User: The target is a phage tail assembly protein: MKEKQTTDGADLATNQPITLDVPIVRGTTQITEVTINKPNSGALRGTRLQALIETDVDSLIRVLPRITTPNLTAAEVANLDPADLYQLSQAVAIFFLPNSVRSDFLNS

The starting minibinder is: SLEARRRARLARLAARIIARYLRRRYGGRKTAPSEEEMTRRLLAQQSSPRAFALGIFQARAFARYEEDDPELVREFMRLQ

Co-folded model of the target and the binder:
């Protein structure tokens, strides 16, 4: 077991599966659940954090393929239902929530 | 209780601000949910303490883009 992280555990891939309202079709199969993994600095390269928080589609198309399980393609991200896109973006944004905000809300 | 009702109203106002923001960014698509439908989905997502905190944080950030319903923003800010 790796690392202690106050925001997420070492097994982030299993920690927050997100069920899509509109499944992503891949031929004869579908992706119905997506897990967001903690981004490392490489996954964030070329991307402004404020844009991720504001649900900028171009930024999400760049980052989500790098941090999703299963890995989504850029085209699949661009074609997400807006509610699913927001839900995934929310899961990304939580990694960047300031400690003071997280502490206040999580403790109440 | 009064606190529970205040929190519930705050969550609903935040969900509306976010829903309206998303519709402005994606609302030209015919498959986009109505504001009412999106608000309901977003409110359900704010049931956990973490999701609630993030929702409030994002609604504050998105409120600066709300130009058509300033009373929504004022009420949201007032309840905090």
């Amino acid at each position: 077991m790796k690392e202690k992280q106050t925001t997420d555990g070492a097994d982030l891939a299993t920690n927050q599966p997100i069920t899509l309202d509109v499944p992503i079709v891949r031929g004869t199969t579908q992706i119905t659940e997506v897990t967001i993994n903690k981004p490392n600095s490489g996954a964030l390269r070329g991307t402004r954090l404020q844009a991720l928080i504001e649900t900028d589609v171009d930024s999400l198309i760049r980052v989500l393929p790098r941090i999703t399980t299963p890995n989504l393609t850029a085209a699949e991200v661009a074609n997400l239902d807006p509610a699913d896109l927001y839900q995934l973006s929310q899961a990304v944004a939580i990694f960047f929530l300031p400690n003071s905000v997280r502490s206040d809300f999580l403790n109440s | 209780s009064l606190e529970a009702r205040r929190r519930a109203r705050l969550a609903r106002l935040a969900a509306r601000i976010i829903a309206r923001y998303l519709r402005r960014r994606y609302g030209g698509r015919k498959t986009a949910p109505s504001e009412e439908e999106m608000t309901r989905r977003l409110l359900a997502q704010q049931s956990s303490p973490r999701a609630f905190a993030l929702g409030i944080f994002q609604a504050r950030a998105f409120a600066r883009y709300e130009e058509d319903d300033p009373e929504l923003v004022r009420e949201f800010m007032r309840l905090q």

Model: All structures and binding changes here are computed predictions, not laboratory measurements.

User: The starting binder has no reliable pose. If we mutate its phenylalanine 52 to isoleucine and alanine 53 to serine, does binding suffer?

Model: Yes, predicted binding suffers. There is still no dependable pose to explain why, and the starting design stays.

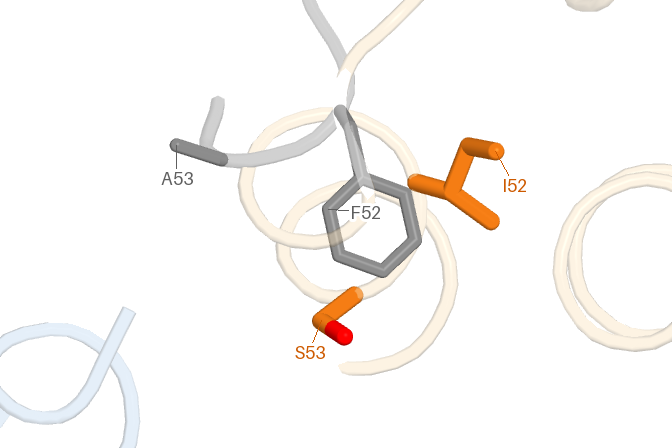
Alanine 53 to serine and phenylalanine 52 to isoleucine are overlaid, old side chains gray and new orange, with no target residues (blue elsewhere) close enough to draw. Only one of the repeated predictions is pictured each time, with dashes for its possible hydrogen bonds; the text counts only contacts that most of the models share.

User: Is binding preserved, improved or reduced following arginine 25 to tyrosine and tyrosine 65 to arginine?

Model: Improved, in the prediction, making this the best design so far. Binder Tyr25 rests against target Val57, and binder Arg65 forms a salt bridge with target Glu54. Either contact may help settle the pose.

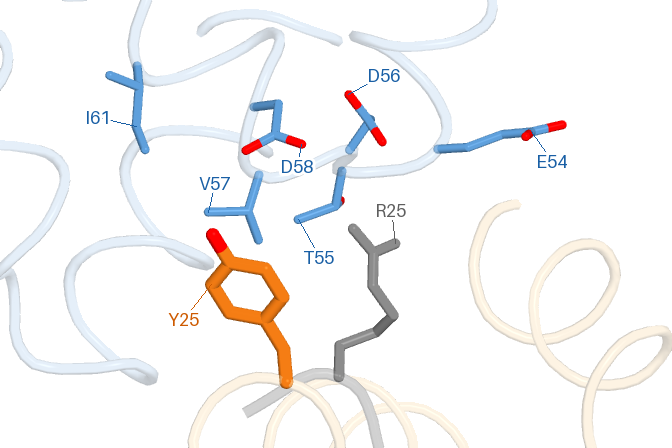
Arginine 25 to tyrosine is shown near target Val57 and Ile61.

User: Binder Arg50 touches target Ile94, near the similarly charged Arg102. Do arginine 50 to proline and arginine 65 to glycine loosen the hold?

Model: Yes, the predicted hold is greatly reduced, so neither is kept. No reliable pose remains, perhaps because glycine removes the salt bridge and both replacements can unsettle a helix.

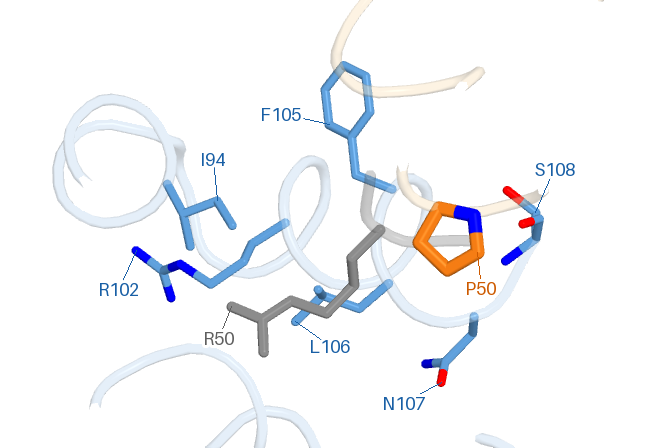
Arginine 50 to proline is shown near target Ile94 and Arg102.

User: Binder Arg41 pairs with target Asp81, while binder Phe62 touches target Glu54 and Thr55. What are arginine 41 to lysine and phenylalanine 62 to alanine likely to do?

Model: They are expected to enhance binding, and both carry forward. The lysine pairs with target Asp21, and the alanine has no steady partner. Hydrogen bonds appear to target Asp58 and Tyr86 but others vanish, leaving the cause unclear.

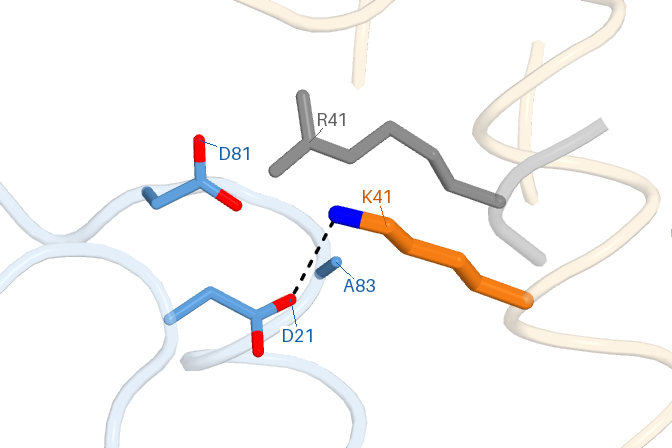
Arginine 41 to lysine is shown near target Asp21, Asp81 and Ala83.

User: Binder Tyr21 hydrogen-bonds to the target backbone at Thr55 and Val57, and binder Arg50 touches target Ile94 and Arg102. Would tyrosine 21 to arginine and arginine 50 to leucine destabilise the complex?

Model: No, the modelled complex is stabilised, giving the best design so far. The pose shifts, with binder Arg21 bridging to target Asp56 and binder Leu50 lying against target Leu12 and Ile94. Pairing one charge and removing another from greasy surroundings may both help.

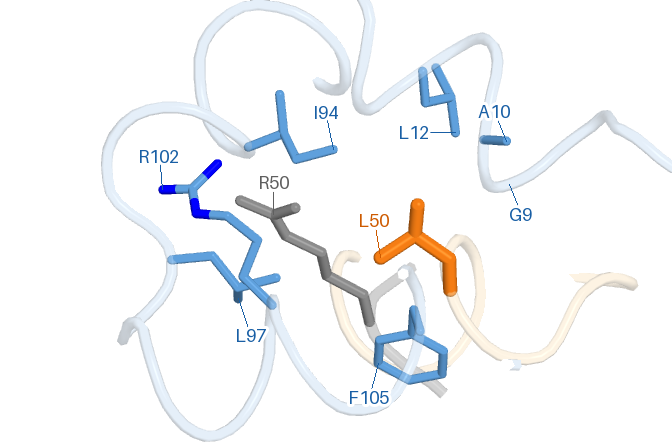
Arginine 50 to leucine is shown near target Leu12, Ile94 and Arg102.

User: Binder Ala61, on the third helix with Leu50, touches target Ile53 and Glu54. With leucine 50 to histidine and alanine 61 to arginine, would binding suffer?

Model: Yes, computed binding suffers, and both are dropped. The histidine meets target Asp11 and Phe105, and the arginine hydrogen-bonds to target Gln50. Losing leucine's packing, or binder Arg64's salt bridge to target Glu54, may outweigh that.

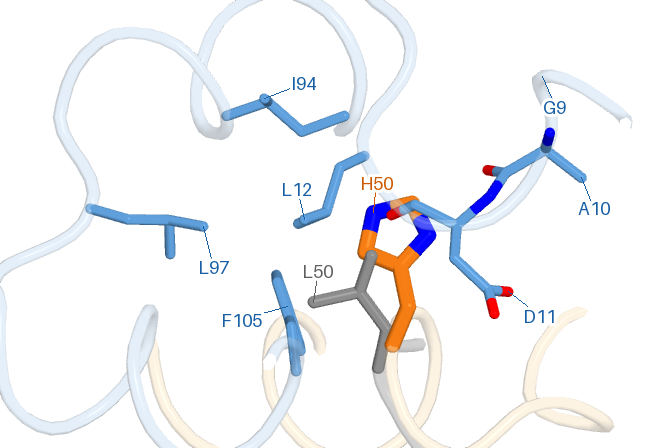
Leucine 50 to histidine is shown near target Asp11 and Phe105.

User: Binder Arg21 pairs with target Asp56, and binder Phe57 nestles among target Ile53, Phe96, Leu97 and Pro98. Is binding preserved, improved or reduced following arginine 21 to tyrosine and phenylalanine 57 to methionine?

Model: Reduced, as modelled, so neither stays. The tyrosine trades the salt bridge for a hydrogen bond to target Val57's backbone. The methionine reaches only target Ile53, suggesting it covers this patch less well than a ring.

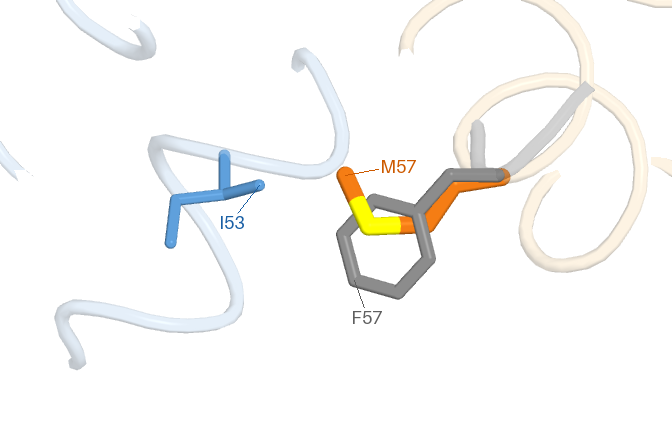
Phenylalanine 57 to methionine is overlaid beside target Ile53.

User: Binder Leu50 still touches target Leu12 and Ile94, and binder Ala61 target Ile53 and Glu54. Do leucine 50 to isoleucine and alanine 61 to glycine weaken the hold?

Model: Yes, the predicted hold weakens, and the variant is set aside. The isoleucine finds target Gly9, Ile94 and Phe105, but the glycine only grazes the target. Alanine's methyl group may support both packing and the helix.

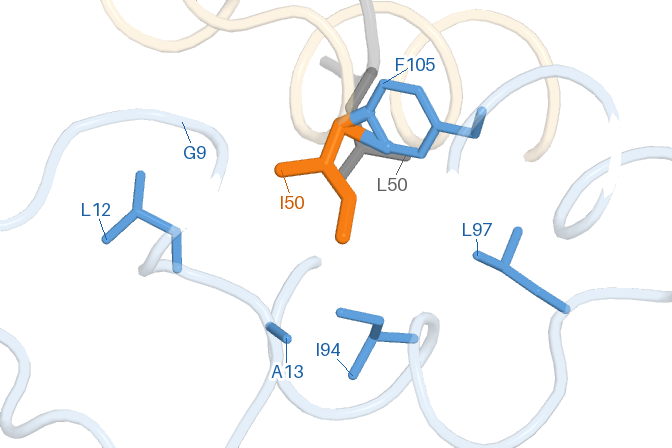
Leucine 50 to isoleucine is shown near target Gly9, Ile94 and Phe105.

User: The binder's loop residue Arg29 hydrogen-bonds to target Ala78's backbone, and binder Gln58 to target Tyr86 and Ser89. What are arginine 29 to phenylalanine and glutamine 58 to tyrosine likely to do?

Model: They sharply diminish predicted binding and are discarded. The phenylalanine merely brushes target Ala78, while the tyrosine packs broadly and bonds to target Ser89's backbone. Added bulk apparently cannot replace the original hydrogen bonds.

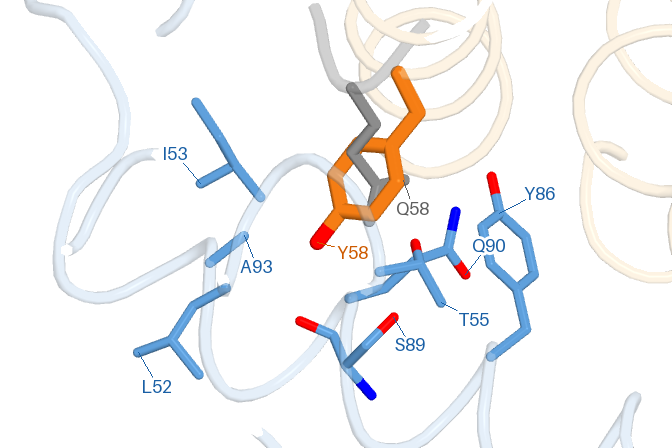
Glutamine 58 to tyrosine is shown near target Tyr86 and Ser89.

User: Binder Leu50 and Phe57 both sit against nonpolar side chains. Would leucine 50 to glutamate and phenylalanine 57 to methionine destabilise the complex?

Model: Yes, destabilisation is predicted, so both are dropped. The glutamate makes scant contact, and the methionine touches target Ile53, Ala93 and Leu97 but misses Phe96 and Pro98. Thinner hydrophobic packing is a plausible cause.

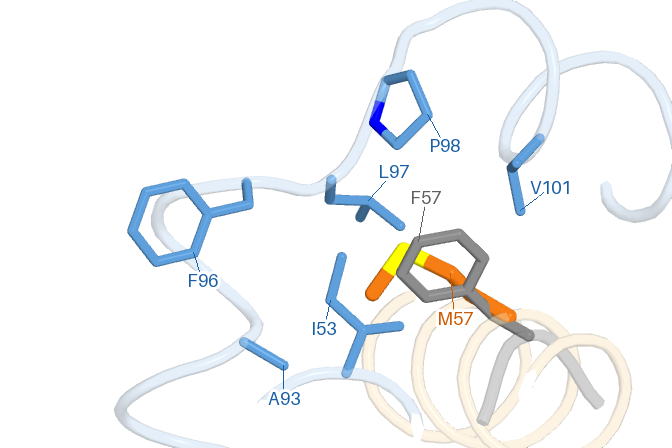
Phenylalanine 57 to methionine is shown near target Ile53, Ala93 and Leu97.

User: Binder Leu42 leans on target Tyr86, and binder Ala61 on target Ile53 and Glu54. With leucine 42 to isoleucine and alanine 61 to arginine, would binding suffer?

Model: Yes, modelled binding suffers, and neither is kept. Both retain their partners, and the arginine adds target Gln50. Target Glu54 now pairs with binder Arg21 instead of Arg64, hinting at crowded positive charges.

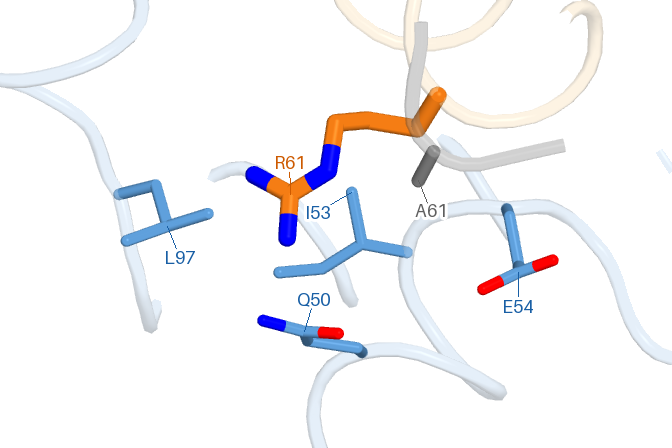
Alanine 61 to arginine is shown near target Gln50, Ile53 and Glu54.

User: Binder Lys41 now hardly reaches target Asp81, while binder Leu54 touches target Gln90, Ala93, Ile94 and Leu97. Is binding preserved, improved or reduced following lysine 41 to arginine and leucine 54 to isoleucine?

Model: Improved, by prediction, giving the best design so far. The arginine restores the salt bridge to target Asp81, while the isoleucine keeps only target Gln90 and Ile94. Arginine's reach may suit this pose, though neither mutation is tested alone.

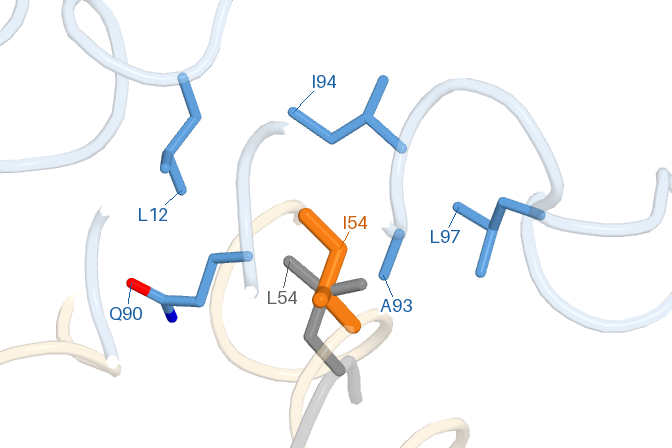
Leucine 54 to isoleucine is shown near target Gln90 and Ile94.

User: Binder Met38 touches target Pro82, and binder Leu50 now touches target Ile94 and Phe105. Do methionine 38 to tyrosine and leucine 50 to glutamate reduce the hold?

Model: Yes, the computed hold is far weaker, so neither stays. The tyrosine keeps target Pro82, but the glutamate loses target Ile94. Charge again seems ill suited to this nonpolar patch.

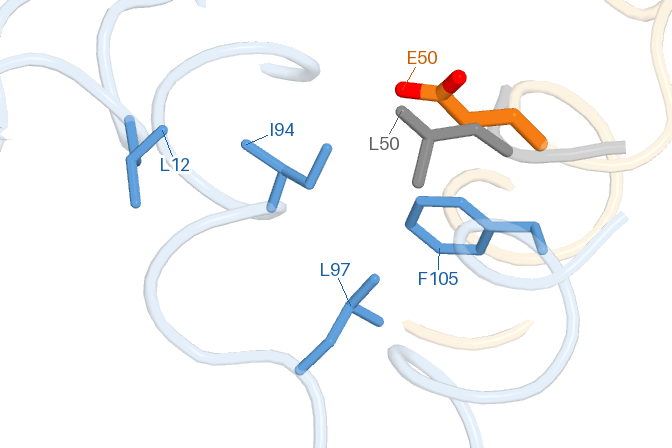
Leucine 50 to glutamate is shown near target Ile94 and Phe105.

User: Binder Phe57's patch now includes target Val101, and binder Gln58 still bonds to target Tyr86 and Ser89. What are phenylalanine 57 to methionine and glutamine 58 to phenylalanine likely to do?

Model: They are expected to diminish binding greatly and are discarded. The methionine retains only target Ile53 and Leu97. The new ring packs widely but cannot make glutamine's hydrogen bonds, so both mutations may contribute.

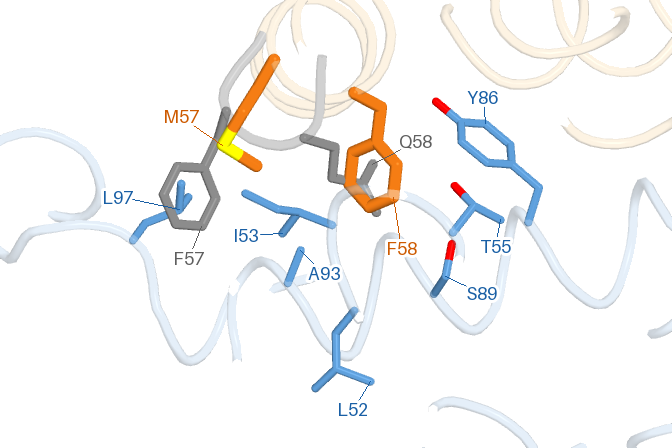
Glutamine 58 to phenylalanine and phenylalanine 57 to methionine are shown near target Ile53, Tyr86 and Leu97.

User: Binder Gln45 touches target Tyr86 and Gln87, and its backbone bonds to target Gln90. Would glutamine 45 to tryptophan and leucine 50 to methionine destabilise the complex?

Model: Yes, the modelled complex is less stable, and neither is kept. The methionine retains leucine's partners, while the tryptophan adds target Ala83 but loses the backbone bond. Binder Met38 also leaves target Pro82, possibly displaced by the bulky ring.

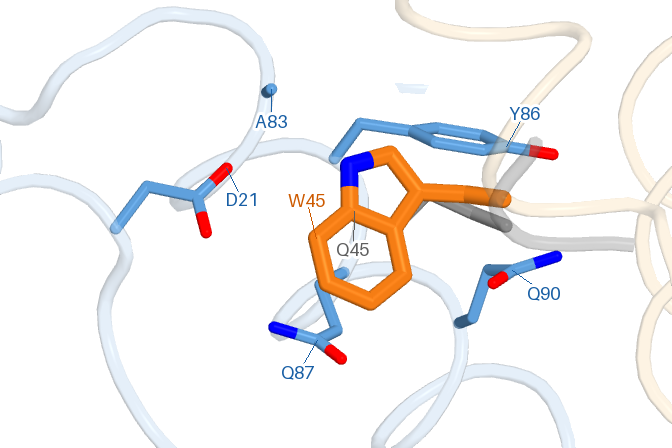
Glutamine 45 to tryptophan is shown near target Ala83, Tyr86 and Gln87.

User: Binder Tyr25 touches target Val57 and Ile61 and bonds to target Ala78's backbone, while binder Gln58 has its usual hydrogen bonds. With tyrosine 25 to serine and glutamine 58 to histidine, would binding suffer?

Model: Yes, predicted binding suffers badly, and both are dropped. The serine keeps only target Val57. The histidine bonds to target Thr55, Tyr86 and Ile53's backbone but loses Ser89. Those bonds probably cannot offset the contacts given up.

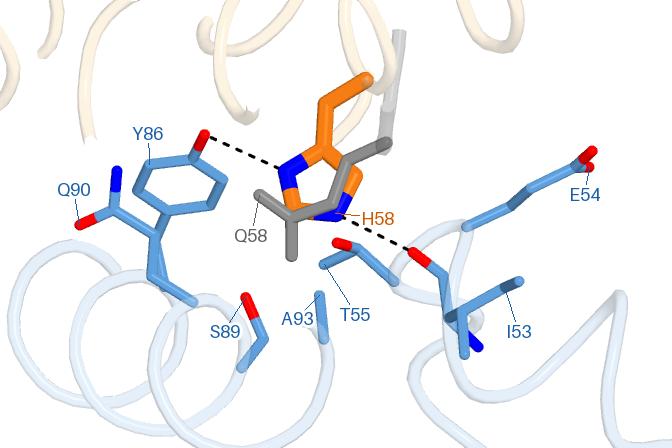
Glutamine 58 to histidine is shown near target Ile53, Thr55 and Tyr86.

User: Which design is best overall?

Model: The variant that adds lysine 41 to arginine and leucine 54 to isoleucine, whose confidently predicted interface ranks far above the start: SLEARRRARLARLAARIIARRLRRYYGGRKTAPSEEEMTRRLLAQQSSPLAFAIGIFQARAAARREEDDPELVREFMRLQ

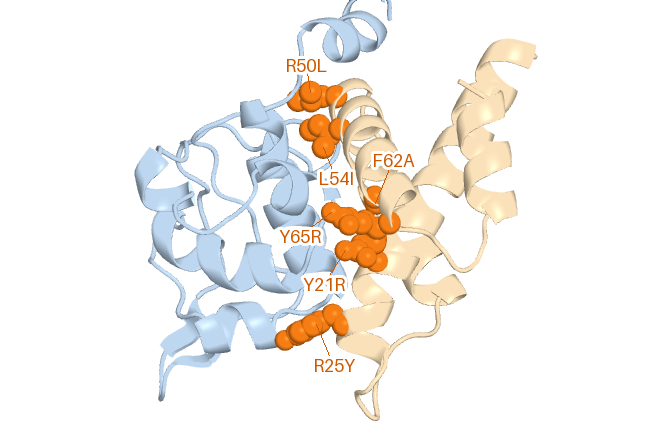
The whole complex shows the target pale blue, the binder pale orange and side chains differing from the start as orange spheres.

User: What does this target want from a binder?

Model: Mutations come in pairs, so individual preferences are inferences. On the binder's third helix, the predictions favor nonpolar Leu50 and Ile54 against target Ile94, aromatic Phe57 against target Ile53 and Phe96, and a small alanine at 61. They also favor binder Gln58, hydrogen-bonded to target Tyr86 and Ser89.

On the first helix they favor Tyr25, which both packs and hydrogen-bonds, and on the second, Leu42 and Gln45 against target Tyr86. Binder Arg21, Arg41 and Arg65 complement target Asp56, Asp81 and Glu54, respectively.

The predictions disfavor binders with charge at 50, methionine at 57, rings at 58, arginine at 61, or glycine at 61 or 65.